Shaping a minibinder against acylphosphatase

An arginine stands on a helix of our target, just past a small glycine-rich loop, and offers a positive charge to whatever settles there. The target is an acylphosphatase from Alphaproteobacteria, and the binder is an 87-residue miniprotein. Every structure and every effect on binding here is a judgement from computer prediction, not a measurement.

Here is the target: MSETRRVFRITVRGRVQGVGFRAFVAREAGRLALAGWARNCDDGAVEIVAAGPQGALQALVEAARRGPPAGRVDDLRAEETNEAALVERRGDLEF

And here is the starting binder: SLEDLPPEERERLKQAVKGILKGLSNIAYEESKALREKLAEDPNDEEVRRKIAAVDAILKILDRAEDIVFKAFQRAEEIARRRAEQQ

Backbone model:
């Protein structure tokens, strides 16, 4: 019946800025009907906050681990968080 | 000049510019993907390698442009807020 809405914070490190990573994530999140945002962090990471069903969130994590063709993911951390993270509005690419 | 726009106009412009950059990034992403598939068929294709380097440079520029756009609007919002507080 109802889906449990979960919120994940995903931090990705590697060659992930300047390679179209945020656009790739926004495209995948759109296909998965997830809401959220992505941003470039000052330390070189990409931070993603996404909300939706756990299955879709796990699919997004796996897509982010693969990344866009120009990128290279060296480390990925995914943590469950809450709706407050979604409204932080830290990114310039919302999905 | 961005700070001189009414807030709703500034927000509409921000969303329009972000939409354009997202569209361009999607185009560059798709081209990068297609070129890398083509390179897999002939790894020594020098022209394809050169095109990949060019598209990757474009992706880097677009990623930078997104940050520049975000910061420009953030600054304009701050300036406009400070002006309102001085009234």
């Amino acid at each position: 019946m109802s889906e449990t809405r979960r919120v994940f914070r995903i931090t990705v490190r590697g060659r992930v800025q300047g390679v179209g990573f945020r656009a790739f994530v926004a495209r995948e999140a759109g296909r998965l009907a997830l809401a959220g945002w992505a941003r470039n962090c000052d330390d070189g990471a990409v931070e993603i906050v996404a909300a939706g069903p756990q299955g879709a969130l796990q699919a997004l994590v796996e897509a982010a681990r693969r990344g866009p063709p120009a990128g290279r993911v060296d480390d990925l951390r995914a943590e469950e968080t809450n709706e407050a993270a979604l409204v932080e509005r830290r990114g310039d690419l919302e999905f | 000049s961005l700070e001189d726009l009414p807030p709703e106009e500034r927000e509409r412009l921000k969303q329009a510019v972000k939409g354009i950059l997202k569209g361009l990034s999607n185009i560059a992403y798709e081209e990068s993907k297609a070129l890398r598939e083509k390179l897999a068929e002939d790894p020594n294709d020098e022209e394809v390698r050169r095109k990949i380097a060019a598209v990757d440079a474009i992706l880097k520029i677009l990623d930078r442009a997104e940050d520049i756009v975000f910061k420009a609007f953030q600054r304009a919002e701050e300036i406009a807020r400070r002006r309102a507080e001085q009234q």

That arginine is the target's Arg22, and the binder's second helix meets it with Asp63, Glu66 and Asp67. The first helix reaches across the target's Leu93, Arg27 and Pro69. We compare each variant with the incumbent, the best design so far.

We begin with Y29D+E66I, which is expected to help greatly. On the first helix, Tyr29 lies against the target's Phe24, Arg27, Pro68 and Pro69, while the smaller aspartate keeps only Pro69. On the second, Ile66 replaces a salt bridge to the target's Arg22 with packing. Perhaps that arginine has enough acidic partners already, but we cannot credit either mutation alone. Both carry forward.

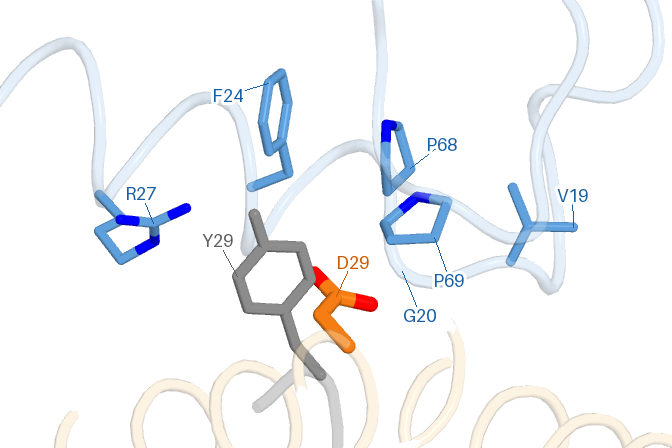
Y29D near the target's Phe24, Arg27 and Pro69, with the old side chain gray, the new one orange and target residues blue. Here and below, any dashes link polar atoms that lie close in one sampled model; the description keeps to bonds found in a majority of the models.

K33S+D67F is predicted to be very harmful. In the incumbent, Lys33 rests on the target's Pro69 and Asp67 pairs with its Arg22. The variant has no reliable placement on the target. Losing the charge pair is a plausible cause, though the serine may contribute.

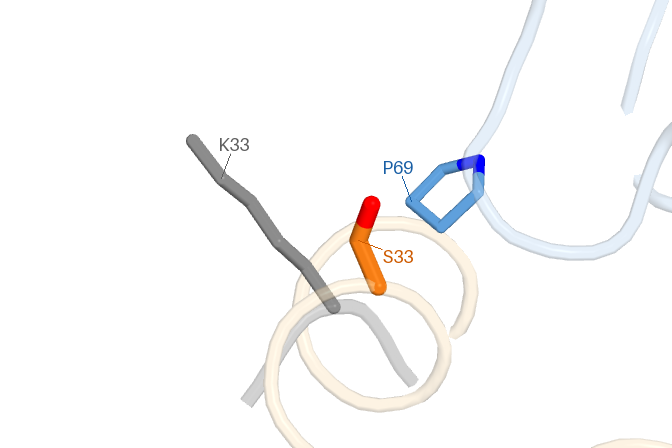
K33S, overlaid on the incumbent's pose, beside the target's Pro69.

Next comes D63W, expected to hurt badly. The binder's Asp63 forms a salt bridge with the target's Arg22 and hydrogen bonds with its Asn40 and the backbone of its Gly18. With tryptophan, no convincing complex emerges, presumably because a bulky, uncharged ring cannot sustain that polar network.

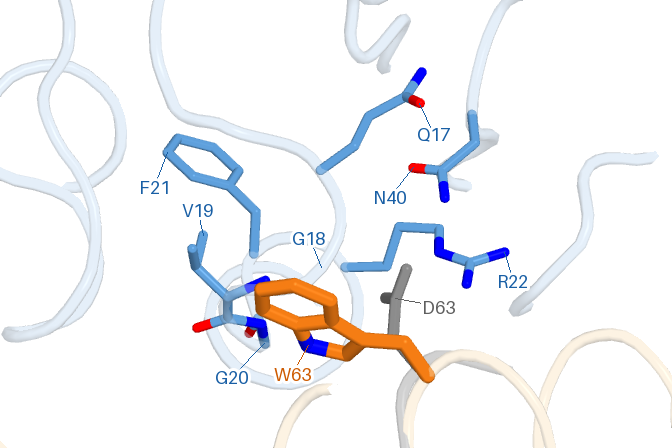
D63W, overlaid on the incumbent's pose, among the target's Gly18, Arg22 and Asn40.

One position along, R64I is predicted to be strongly harmful. Neither side chain keeps a consistent hold on the target, so the contacts do not explain this result.

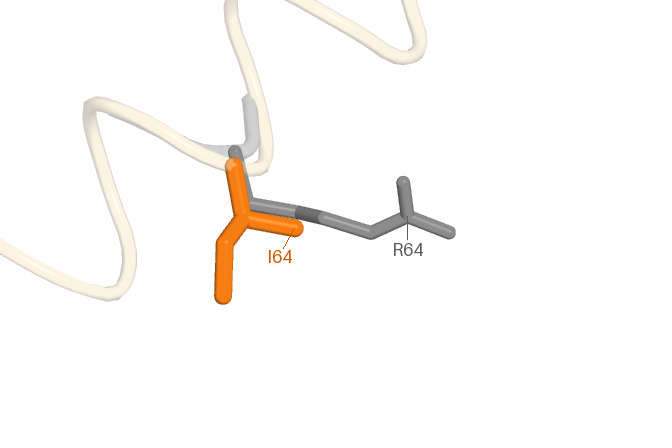
R64I, with no target residue close enough to draw.

D67E is expected to hurt this incumbent a great deal. The charge is unchanged, yet the binder shifts, and Glu67 only grazes the target's Val19 and Gly20 instead of pairing with its Arg22. Hydrogen bonds from binder Asn26 to target Arg27 and from binder Asp63 to target Gly18 disappear too. The damage may reflect that overall shift more than the longer side chain itself.

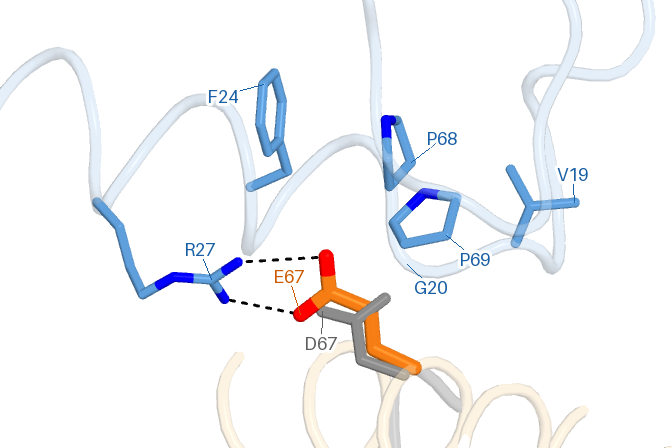
D67E, with the old binder overlaid on the new pose, near the target's Val19, Gly20 and Phe24.

With D29S+F70K, the change is again predicted to be very harmful. The binder's Asp29 and Phe70 had rested on the target's Pro69 and Asp92 respectively, and now the binding arrangement is uncertain. An acid and an aromatic ring vanish together, so we cannot divide the blame.

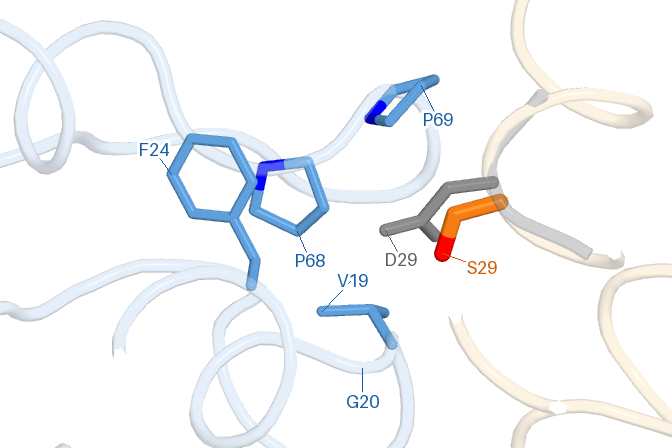
D29S, overlaid on the incumbent's pose, near the target's Phe24, Pro68 and Pro69.

Now take N26A, which is expected to help. On the first helix, Asn26 hydrogen bonds to the target's Arg27. Alanine gives up that bond but still touches the arginine, and the binder's Lys22 gains packing and a backbone hydrogen bond there. A smaller side chain may let Arg27 settle closer against the helix. This variant becomes the incumbent.

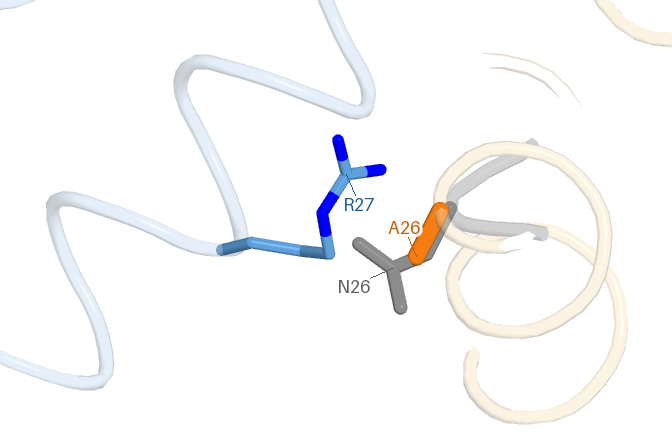
N26A beside the target's Arg27.

K22L+K33E is predicted to be helpful. The binder's Leu22 keeps the lysine's contacts with the target's Ala26 and Arg27 and adds its Ala23, a nonpolar patch that should suit leucine. Glu33 stays on the target's Pro69, and binder Lys14 gains a salt bridge to target Glu94. Shedding positive charge near an arginine-rich surface may also matter. We keep both mutations without knowing their separate worth.

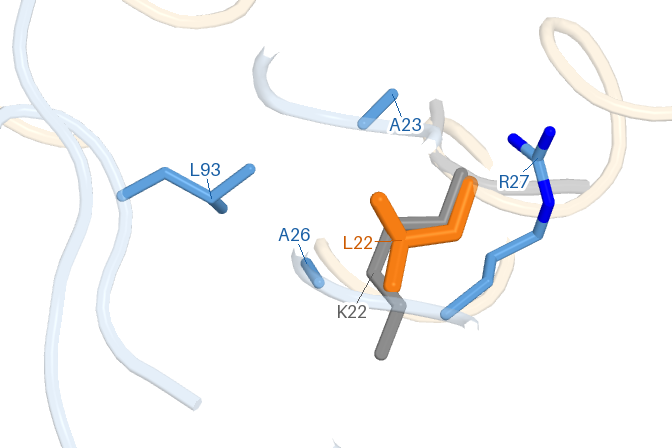
K22L among the target's Ala23, Ala26, Arg27 and Leu93.

K18R+E33I is predicted to be harmless, with no real gain. Both sit on the first helix. Arg18 preserves the lysine's hydrogen bond to the backbone of the target's Glu94, while its packing moves from Leu93 to Phe95. Ile33 leans on the target's Pro69 as glutamate does. These look like even trades, and the incumbent stays.

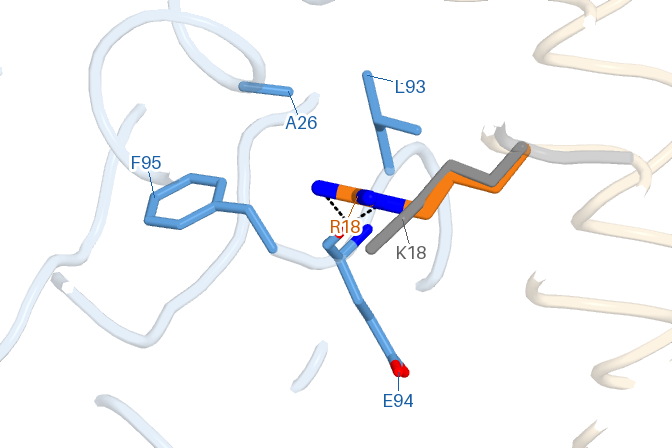
K18R beside the target's Leu93, Glu94 and Phe95.

We expect D29M+L59T to hurt. Met29 adds contact with the target's Ala23 and Phe24, but gives up the salt bridge that Asp29 makes to target Arg27 in this incumbent. The binder's Glu30 picks up that arginine, while its Leu22 loses it. On the second helix, Thr59 still meets the target's Val19, with a smaller, more polar side chain. Either mutation could be responsible.

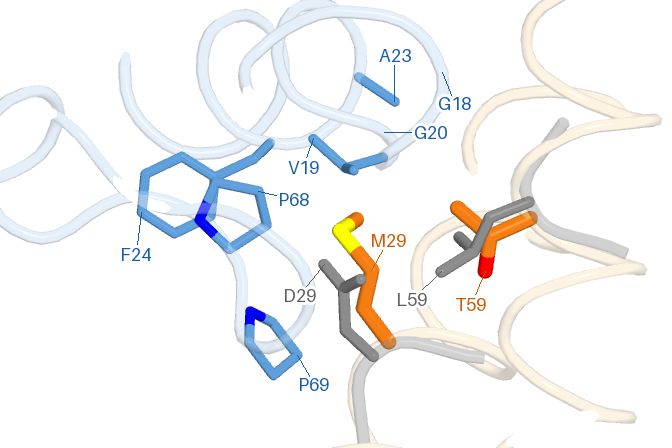
D29M+L59T near the target's Val19, Ala23, Phe24 and Pro69.

L22Y+R36W puts two aromatic rings on the first helix and is predicted to be severely harmful. Tyr22 reaches the target's Leu93 and the backbone of Glu94 but leaves Ala23, and the binder's Lys18 loses its own contact with Leu93. Trp36 fails to keep the arginine's packing on the target's Pro69 and Ala70. Apparently the new contacts do not repay the losses.

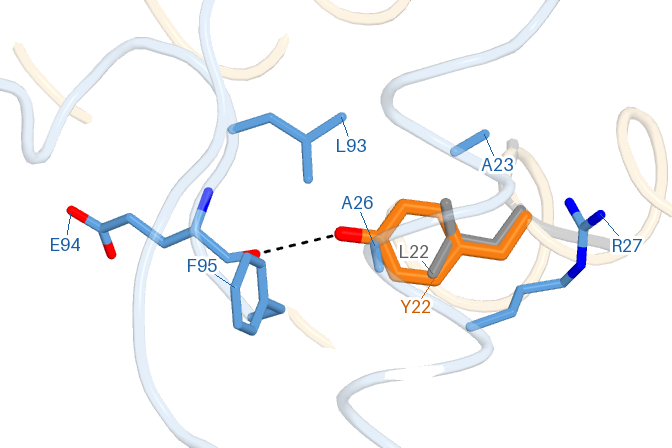
L22Y among the target's Ala26, Arg27, Leu93 and Glu94.

The pair A26E+D63Y is expected to hurt greatly. It enlarges the small residue against the target's Arg27 and removes the acid serving its Gly18, Arg22 and Asn40. The binder can no longer be placed with confidence. That echoes D63W, although Glu26 may add trouble of its own.

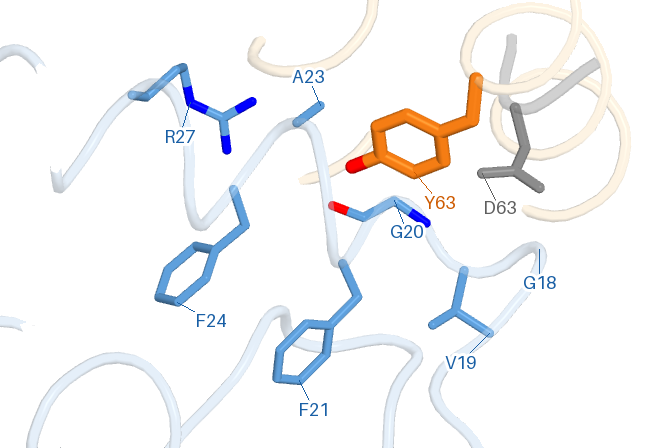
D63Y, overlaid on the incumbent's pose, near the target's Gly18, Val19 and Gly20.

S32P+D67K is also predicted to be very harmful, and it yields no trustworthy complex. The binder's Ser32 touches the target's Pro69 from within the first helix, where proline could disrupt the backbone. Lys67 puts a positive charge where an acid had paired with the target's Arg22. Either might be enough.

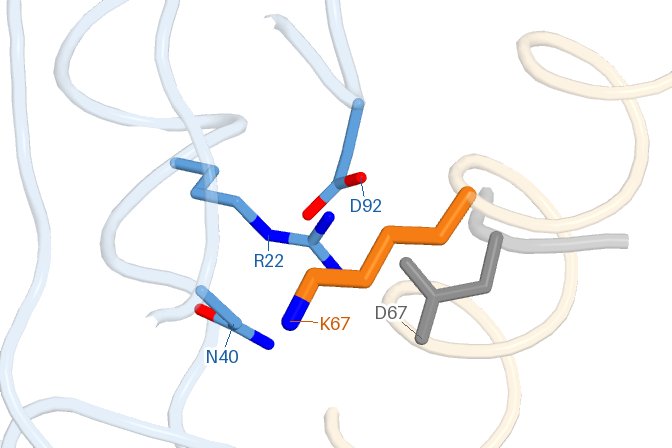
D67K, overlaid on the incumbent's pose, near the target's Arg22, Asn40 and Asp92.

For L59M+D63E, we expect essentially no change. Met59 keeps the target's Val19 and adds Gly20. Glu63 retains the salt bridge to the target's Arg22, exchanging hydrogen bonds with Gly18 and Asn40 for ones to the backbone of Gly20 and Phe21. This suggests the loop can accommodate an acid of either length. Neither mutation is kept.

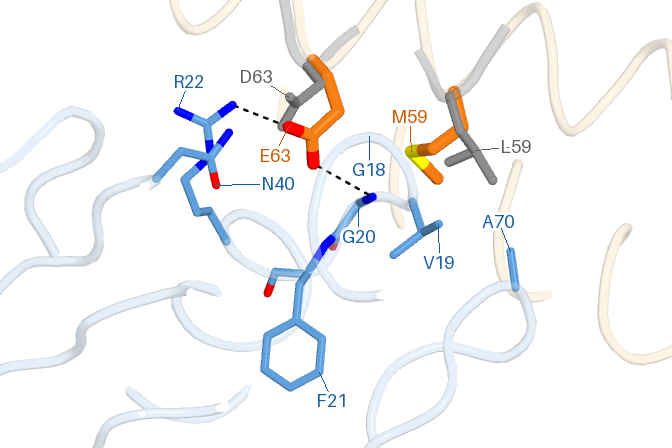
L59M+D63E beside the target's Val19, Gly20, Phe21 and Arg22.

Farther along the second helix, E77Q is predicted to be harmless. Neither glutamate nor glutamine engages the target persistently, so this charge seems dispensable, and the incumbent stands.

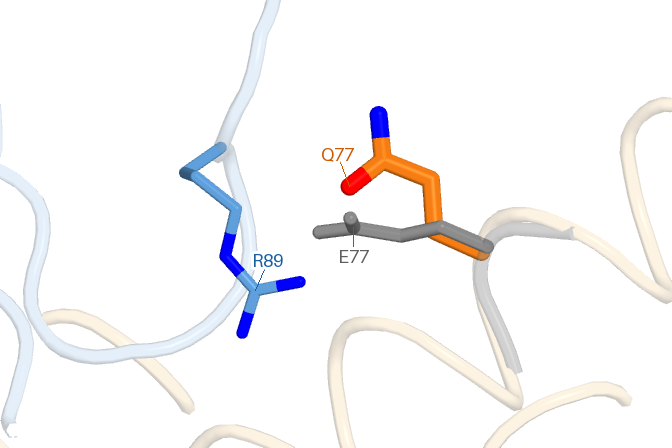
E77Q with the target's Arg89.

D56N+Q74M, on the same helix, is expected neither to help nor to hurt. Asn56 gives up a salt bridge to the target's Arg15 and just brushes its Gly18 and Ala70. Met74 trades a hydrogen bond to the backbone of the target's Gly91 for packing on Arg90 and Gly91. The effects may be small or may cancel, and we retain neither mutation.

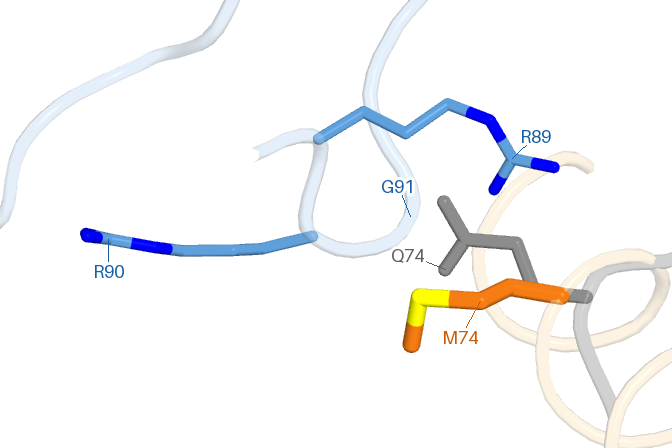
Q74M near the target's Arg89, Arg90 and Gly91.

D67E returns on the current incumbent, and here it is predicted to be harmless, though no improvement. Glu67 keeps the salt bridge to the target's Arg22 and remains near its Asp92, while the binder's Lys14, Lys18 and Leu22 lose some contact. Perhaps the mutations adopted since the earlier attempt steady the binder enough to tolerate the longer acid. Aspartate stays.

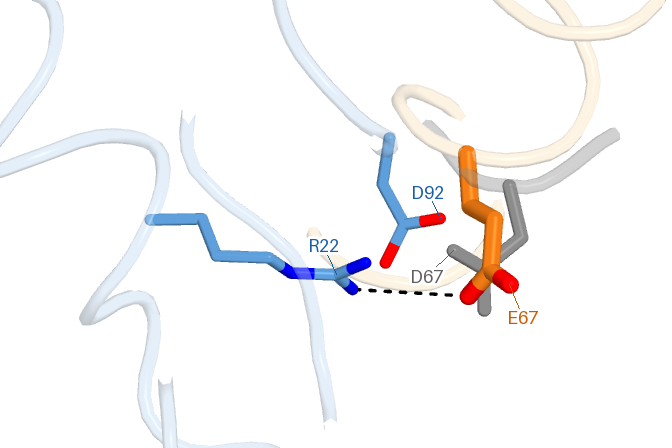
D67E beside the target's Arg22 and Asp92.

The best design overall therefore carries K22L+N26A+Y29D+K33E+E66I, and its predicted interface is confident and far better than that of the start.

Its sequence is: SLEDLPPEERERLKQAVKGILLGLSAIADEESEALREKLAEDPNDEEVRRKIAAVDAILKILDRAIDIVFKAFQRAEEIARRRAEQQ

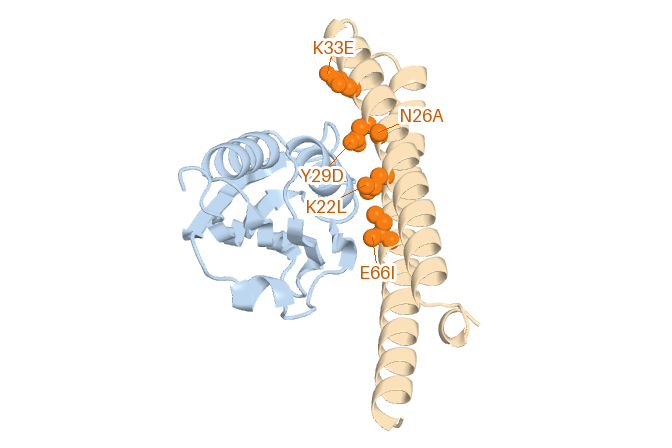
The whole final complex, with the target pale blue, the binder pale orange and side chains that differ from the start as orange spheres.

So what does this target want? On the binder's second helix, the predictions favor acids at positions 63 and 67, facing the target's Arg22, with position 63 also hydrogen bonding to the glycine-rich loop. Aspartate is the safer choice, since glutamate passes at 63 in one paired variant and depends on its background at 67. Nonpolar residues flank them in the model, with Leu59 on the target's Val19, and Ile66 and Phe70 on its Leu93.

On the first helix, the predictions favor a small alanine at 26 against the target's Arg27, along with leucine at 22 and aspartate at 29, though those two are only tested in pairs. Lys14 and a basic residue at 18 meet the target's strand at Glu94, while positions 32, 33 and 36 cover its Pro69, with 33 appearing to accept varied chemistry.

The predictions argue against an aromatic ring at 63 and, with less certain blame, against losing the acid at 67, putting proline at 32 or lysine at 70, and placing large rings at 22 and 36 together. They also favor keeping the binder's Arg64, so a residue with no lasting target contact is not automatically free to change.